Sequence variants of a minibinder designed against metalloproteinase inhibitor 2

The target is metalloproteinase inhibitor 2 from Oncorhynchus: MTRYVSSCFITLFVLFLWRVEDIADACKCSPPHPQKAFCDAEIVIRAKVVGKKAVSNAIKYDIQQIKMFKCPDQVIHAIFTAPSPAACGVTLDLNKEYLFTGKLETGRMYVTLCGYNPPWEDLSAAQKNSLTHRYQSGCDCKIIHCTSLPCPISTTDACLWMDWGTNNSQNLACIKSNGSCAWK

The starting design is a helical minibinder of 72 residues: GVVQILKEIKAELKRIARLMDAGERREALRRARATLRRAQRGLRRYGAPETIRENFKMFIAQAEFDIREAEN

Computed backbone of the complex, before any changes:
Amino acid sequence: MTRYVSSCFITLFVLFLWRVEDIADACKCSPPHPQKAFCDAEIVIRAKVVGKKAVSNAIKYDIQQIKMFKCPDQVIHAIFTAPSPAACGVTLDLNKEYLFTGKLETGRMYVTLCGYNPPWEDLSAAQKNSLTHRYQSGCDCKIIHCTSLPCPISTTDACLWMDWGTNNSQNLACIKSNGSCAWK
Amino acid sequence: GVVQILKEIKAELKRIARLMDAGERREALRRARATLRRAQRGLRRYGAPETIRENFKMFIAQAEFDIREAEN
């Protein structure tokens, strides 16, 4: 670990390090379970994308709101996202409907790749049903992402989730009843 | 041991998902029912520790869903 360097050596090594930094990578989040994305979001809407404009350090997508599932009682006319996928920005098609999960900052709804923003047509019937009531009722439950078996210990206020080849994220919600959380 | 049983149930659930994707609903249903019974037995025999119990409950919920889906 070098904490002190001479100016002559710094010039050569700095050029090499800049090249490495220029190759720096894409967004580093794992896709969440849809319920976790719902519960973490301040705003959840179904909307159609009707316009796109680059603005300072962001992309503004004009939308027509179709339905609000979780909101602070206001109509949302646009969403804002980072300018590239490498910065966790979403890329959206015009004239297509999406579910959006995001946060409100200074009157603007921001969305990222780290949320859950699929085309509306890709949602299962169970997911569409869960957006109206079930996900909200399950927000007192923690969803624990499992990468190995046995999955590490949980409490009665959690459900265990594996994301391989299962229909869980498409079909189930973690709901608290009688003091414990379970997949329903 | 119980870890091997959990791994085998996971593998079977993964196979069931592939069968459903391929339209093999009758075979998927047969395997999902067998998997549910195996996971329920595992819960009864090994589920005293909370960690093990919750792992079996996760698989039971998935198998129950797979049965409903295959019956539709």

The site consists mostly of loops and includes target L149, P150, I153, L160, M162, W164 and W183, faced by binder helices 1 and 3. All residues numbered above 72 belong to the target. Every structure and binding outcome described here is predicted by computation, and none is measured. Each variant is made from, and compared with, the current lead, which is initially the starting design.

Predicted binding is weaker with K14->A + D66->F. In the lead, K14 in helix 1 lies against target W164, while D66 in helix 3 only grazes target N167. The variant cannot be placed on the target with confidence, so its contacts are unknown. Shortening K14 may uncover the tryptophan, but either replacement could be responsible.

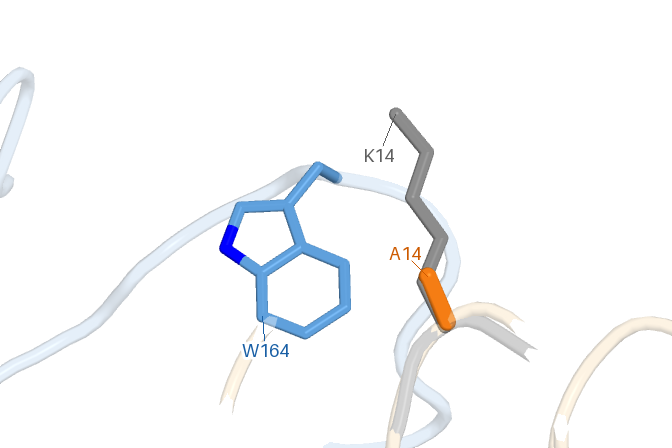
K14->A beside target W164, with the variant laid onto the earlier design's pose, the old side chain gray, the new one orange and the target blue. Each close-up shows one of several predicted models, with close polar atoms joined by dashes; the discussion ignores those that don't recur across predictions.

K10->A + A17->L, both in helix 1, is predicted to be neutral, and the lead is retained. K10 rests on target L149 and M162, whereas alanine hardly reaches L149. A17 brushes target G165, and the larger leucine finds no consistent partner. Binder M58 also loses target W161. These losses may be unimportant, or the replacements may offset each other.

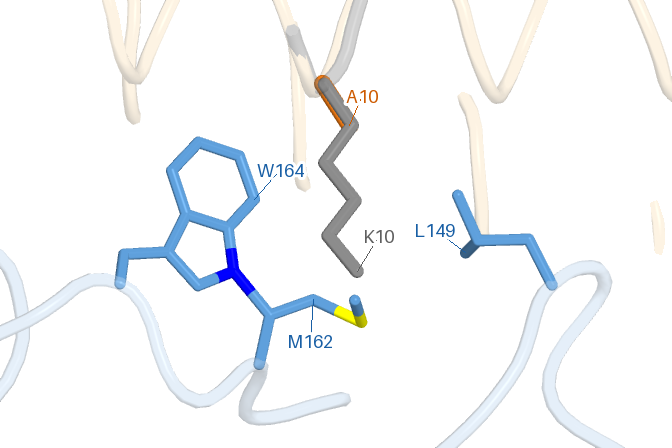
K10->A with target L149, M162 and W164.

With L6->V + T51->I, predicted affinity decreases sharply. L6 in helix 1 sits against target L149 and P150, and T51 in helix 3 against target I153, but the variant has no reliable binding arrangement. Valine shortens a hydrophobic side chain and isoleucine removes a hydroxyl group. Either change could disturb the fit to this loop.

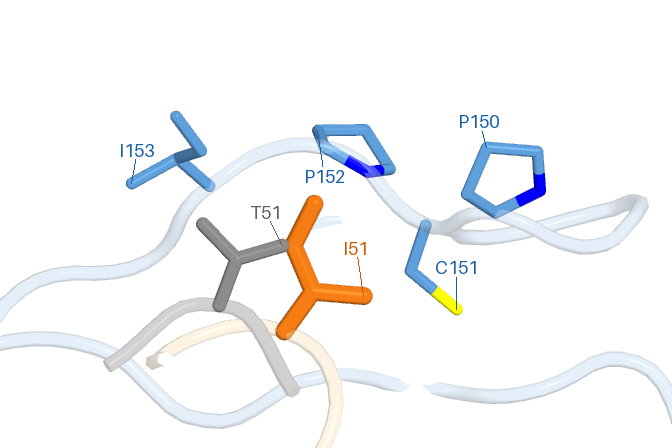
T51->I beside target P150, C151, P152 and I153.

A61->L leaves predicted affinity about the same and is not kept. Alanine and leucine at this helix 3 position both contact target W183, while binder K10 loses target M162 in the variant. A methyl group appears sufficient against this tryptophan.

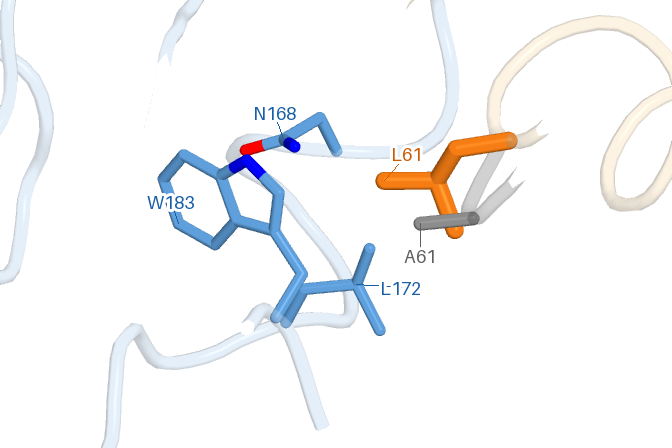
A61->L with target N168, L172 and W183.

The predicted effect of K10->V is neutral, so the lead stands. Valine keeps target L149 but misses M162, and the contacts of binder V3 with target P150 and binder F59 with target L149 lapse. Together with the alanine variant, this suggests that the positive charge of K10 contributes little.

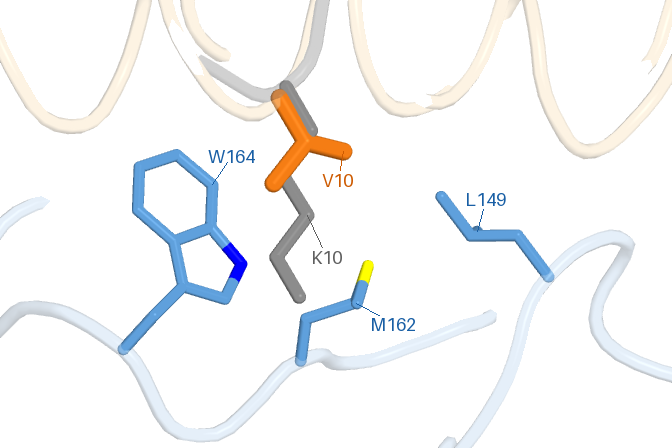
K10->V near target L149, M162 and W164.

F59->Y is predicted to be strongly deleterious. F59 in helix 3 presses against target L149 and M162, and no dependable complex is modelled with tyrosine. Because the only addition is a hydroxyl, the likely cause is crowding or the burial of a polar group among hydrophobic side chains.

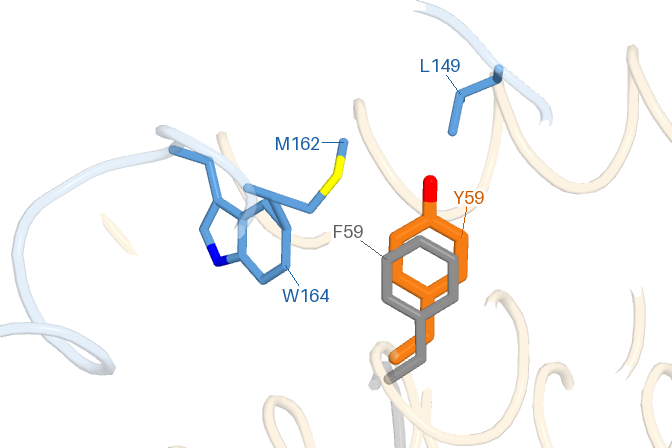
F59->Y with target L149, M162 and W164.

Predicted binding is stronger with V3->T, and this variant becomes the current lead. Both side chains contact target P150 from the start of helix 1. Threonine keeps the branched shape of valine while exchanging a methyl for a hydroxyl, which might suit a partly exposed position, but the contacts do not explain the gain.

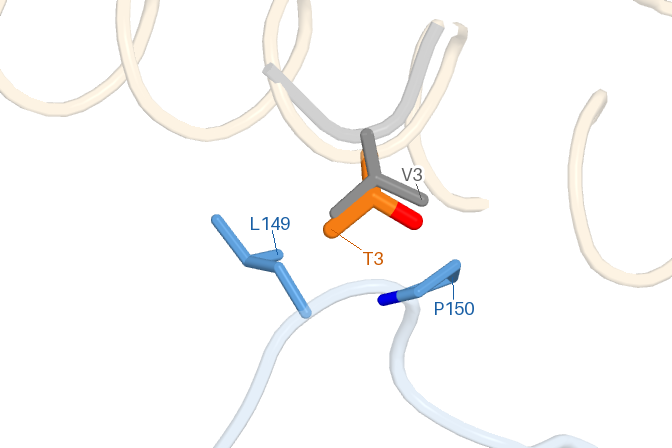
V3->T beside target L149 and P150.

For N55->L, predicted affinity is much lower. N55 in helix 3 lies against target P150 and C151 and forms a hydrogen bond to the C151 backbone. The variant's placement is uncertain. Leucine is similar in size but cannot make that bond, which suggests that the amide helps position the binder on the loop.

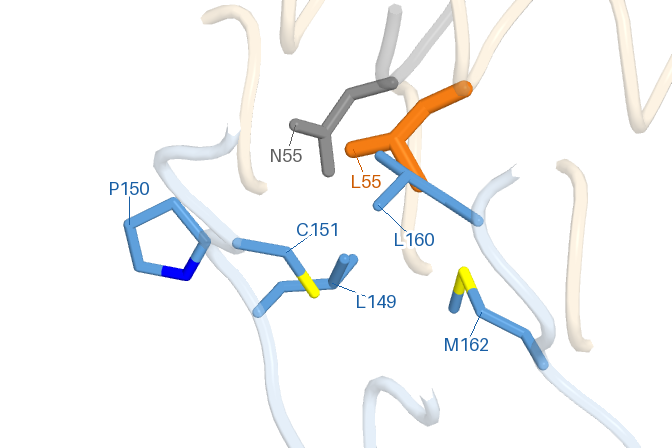
N55->L among target L149, P150, C151, L160 and M162.

L6->D has a large negative predicted effect. The lead's leucine covers target L149 and P150, whereas the aspartate variant yields no trustworthy arrangement. A short, charged side chain is a poor partner for these nonpolar residues. Loss of hydrophobic reach could explain both this result and that of the earlier pair containing V6.

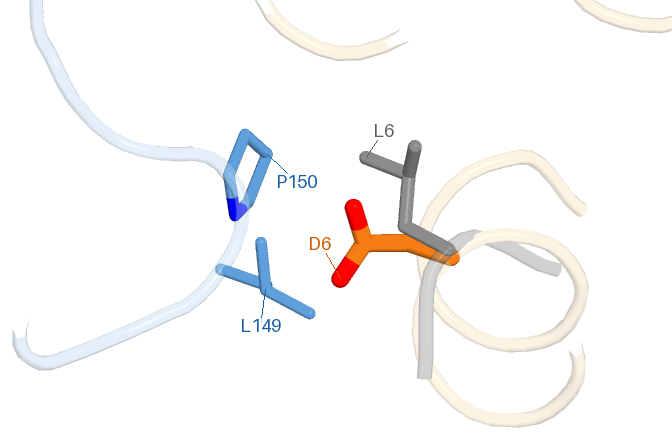
L6->D, laid onto the earlier design's pose, with target L149 and P150.

With K7->E + E50->L, predicted affinity increases greatly, and both replacements join T3 in the current lead. In helix 1, E7 settles against target L149, which K7 only skims. In helix 3, L50 rests on target S154 and T155, where E50 makes only glancing contact with the I153 to T155 stretch. Binder T51 gains a hydrogen bond to the target I153 backbone, while binder E54 loses target L160. A closer fit along this loop plausibly underlies the gain, but neither replacement can be credited alone.

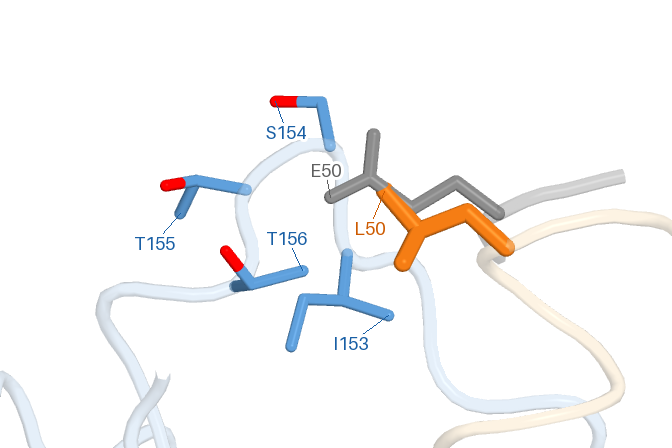
E50->L alongside target I153, S154, T155 and T156.

Predicted binding is essentially unchanged by Q62->E, which is not carried forward. In the current lead, Q62 in helix 3 has only marginal contact with target N167 and N168, and glutamate scarcely reaches N168. So loose an association may explain why the added charge is tolerated.

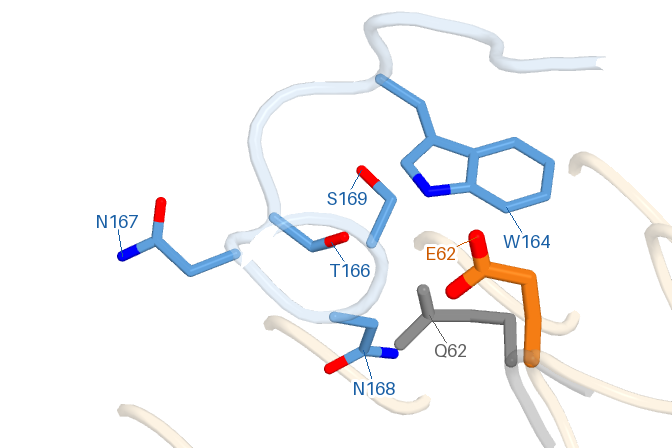
Q62->E near target W164, T166, N167, N168 and S169.

K10->F is predicted to be beneficial and enters the current lead. Phenylalanine keeps the lysine's contacts with target L149 and M162 and adds W164. Elsewhere, binder A17 meets target N168, binder Q62 forms a hydrogen bond to that asparagine, and binder F65 reaches target A126. The aromatic ring probably fills a hydrophobic patch that alanine and valine are too small to span.

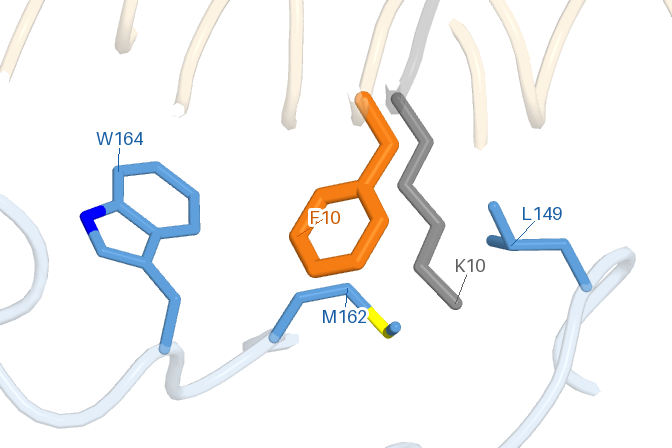
K10->F with target L149, M162 and W164.

F59->I makes predicted binding much weaker. Phenylalanine contacts target L149 and M162, but isoleucine holds no lasting contact with the target. The Q62 hydrogen bond to target N168 and the F65 contact with target A126 also disappear. Given the tyrosine result, this position seems to need the reach of an aromatic ring without a polar tip.

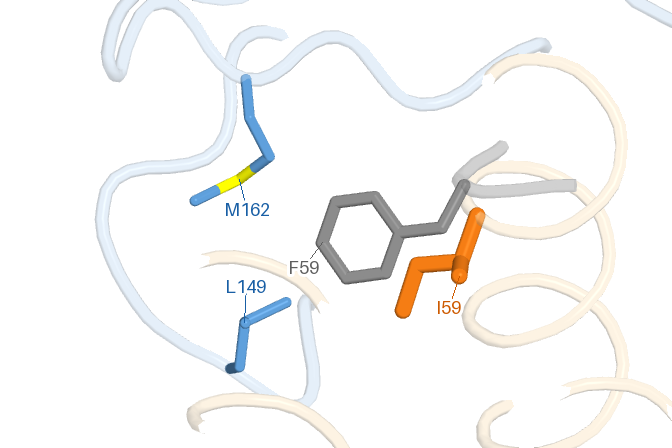
F59->I beside target L149 and M162.

The predicted effect of M58->D is strongly negative. M58 in helix 3 lies across target L160, W161 and M162. Aspartate keeps only L160, although it forms a hydrogen bond to that residue's backbone. Binder A17, L50 and A61 lose target N168, T155 and W183, respectively. The new bond apparently cannot repay the lost packing and the cost of placing a charge on a nonpolar surface.

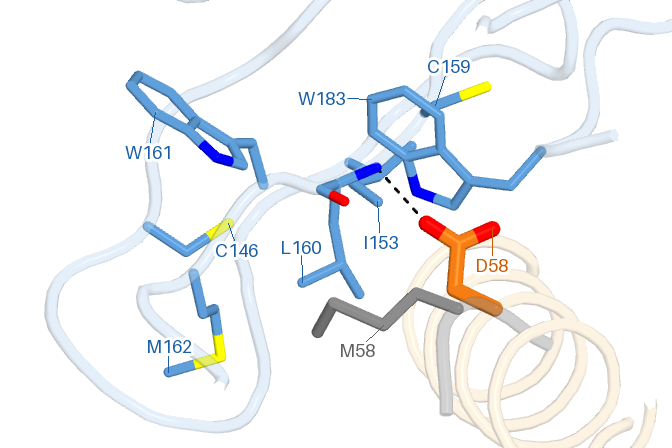
M58->D with nearby target residues including L160, W161, M162 and W183.

Predicted affinity is far lower with M58->Y. Tyrosine keeps target L160 and M162, exchanges W161 for W164 and W183, and forms a hydrogen bond to the M162 backbone. However, binder A17 loses target N168, A61 loses target W183, and Q62 loses its bond to the N168 backbone. The rigid ring may make its contacts at the expense of the wider fit that flexible methionine allows.

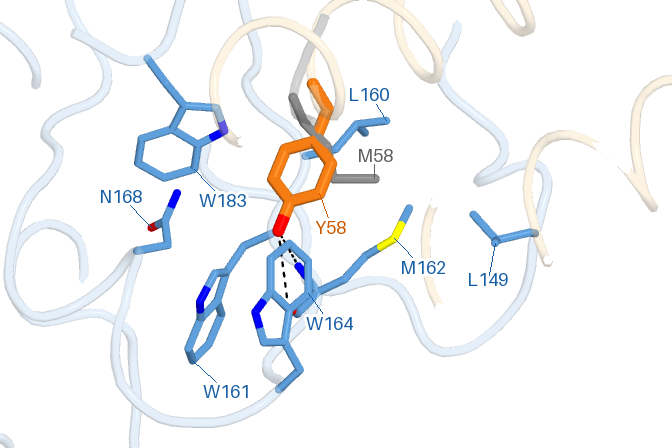
M58->Y with nearby target residues including L160, W161, M162, W164 and W183.

Predicted affinity decreases with E54->Q. In the current lead, E54 in helix 3 contacts target I153 and L160, whereas glutamine retains only I153. Hydrogen bonds from binder Q62 and D66 to target N168 are lost, as is the F65 contact with target A126. The two side chains are nearly the same size, so charge may matter, although the contacts show no charged partner.

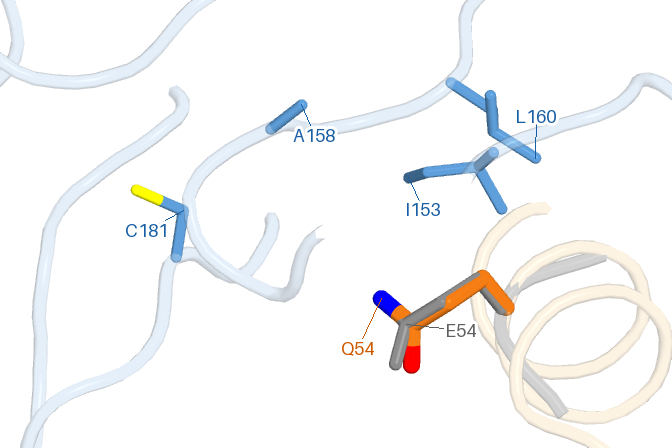
E54->Q near target I153, A158, L160 and C181.

E54->D is predicted to be deleterious. Aspartate keeps target L160 but trades I153 for S154, to which it forms a hydrogen bond. Binder T51 loses its bond to the target I153 backbone, L50 loses target T155, and L13 loses target W164. Since the charge is preserved, the length of glutamate also appears to count.

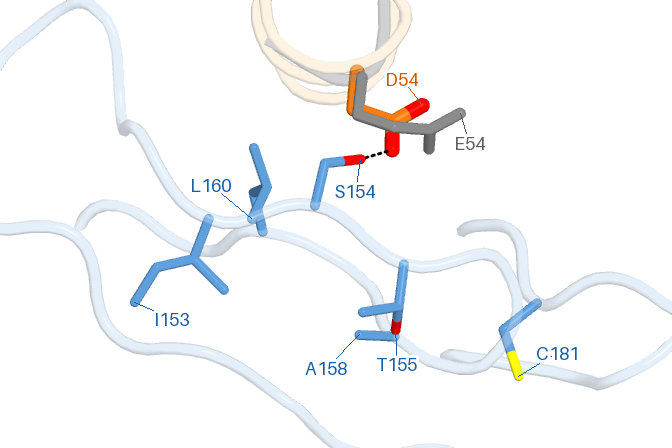
E54->D with nearby target residues including I153, S154, T155 and L160.

With A17->M + E54->L, predicted binding is far weaker. M17 contacts target G165 in place of N168, and L54 keeps target L160 while moving from I153 to S154. Binder L50 gains target T156 and T51 gains target P152, but the T51 bond to the I153 backbone, the Q62 bond to N168 and the L13 contact with W164 are lost. The added packing seems not to compensate, and the share of each replacement is unresolved.

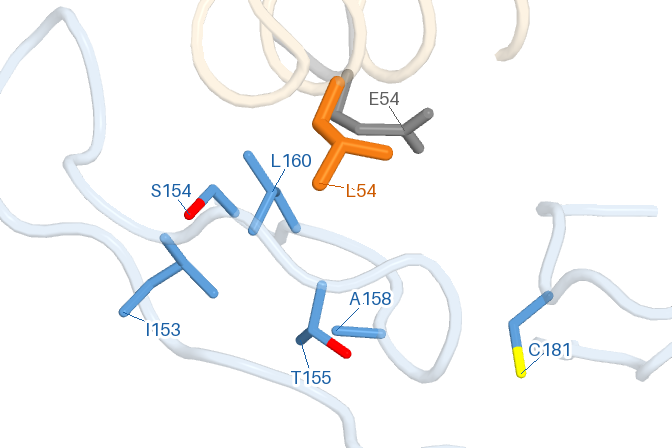
E54->L with nearby target residues including I153, S154, A158 and L160.

The best design of the series carries V3->T + K7->E + K10->F + E50->L: GVTQILEEIFAELKRIARLMDAGERREALRRARATLRRAQRGLRRYGAPLTIRENFKMFIAQAEFDIREAEN

Its predicted binding is much stronger than that of the starting design, and its interface is modelled with confidence.

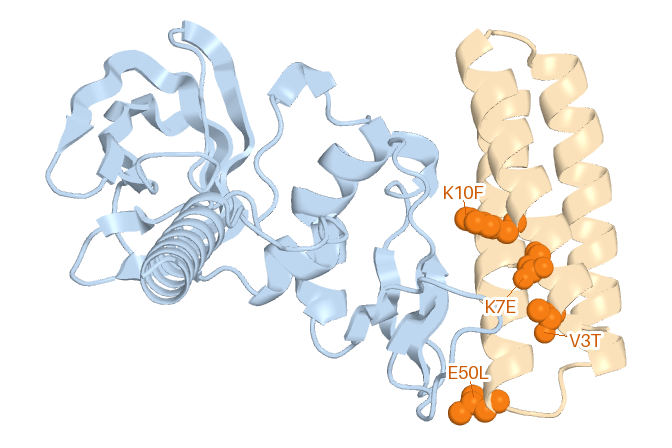
The whole final complex, with the target pale blue, the binder pale orange and the side chains that differ from the start as orange spheres.

Against this target, the predictions favor a closely fitted hydrophobic center. Binder L6 covers target L149 and P150, F10 and F59 share target L149 and M162, F10 extends to W164, and a flexible M58 lies along target L160 to M162. Around this center they favor polar side chains that form hydrogen bonds to the target's loops, most clearly N55 to the C151 backbone. T51 bonds to the target I153 backbone, and Q62 and D66 to target N168, although the value of these bonds is not isolated. Threonine is preferred at position 3, glutamate at 54, and E7 with L50 as a pair, while alanine suffices at 61.

The predictions disfavor aspartate at 6 or 58, tyrosine at 58 or 59, isoleucine at 59, leucine at 55, and even conservative replacements of E54. They favor added bulk where it extends an existing hydrophobic patch, as at position 10, provided the rest of the interface stays in place.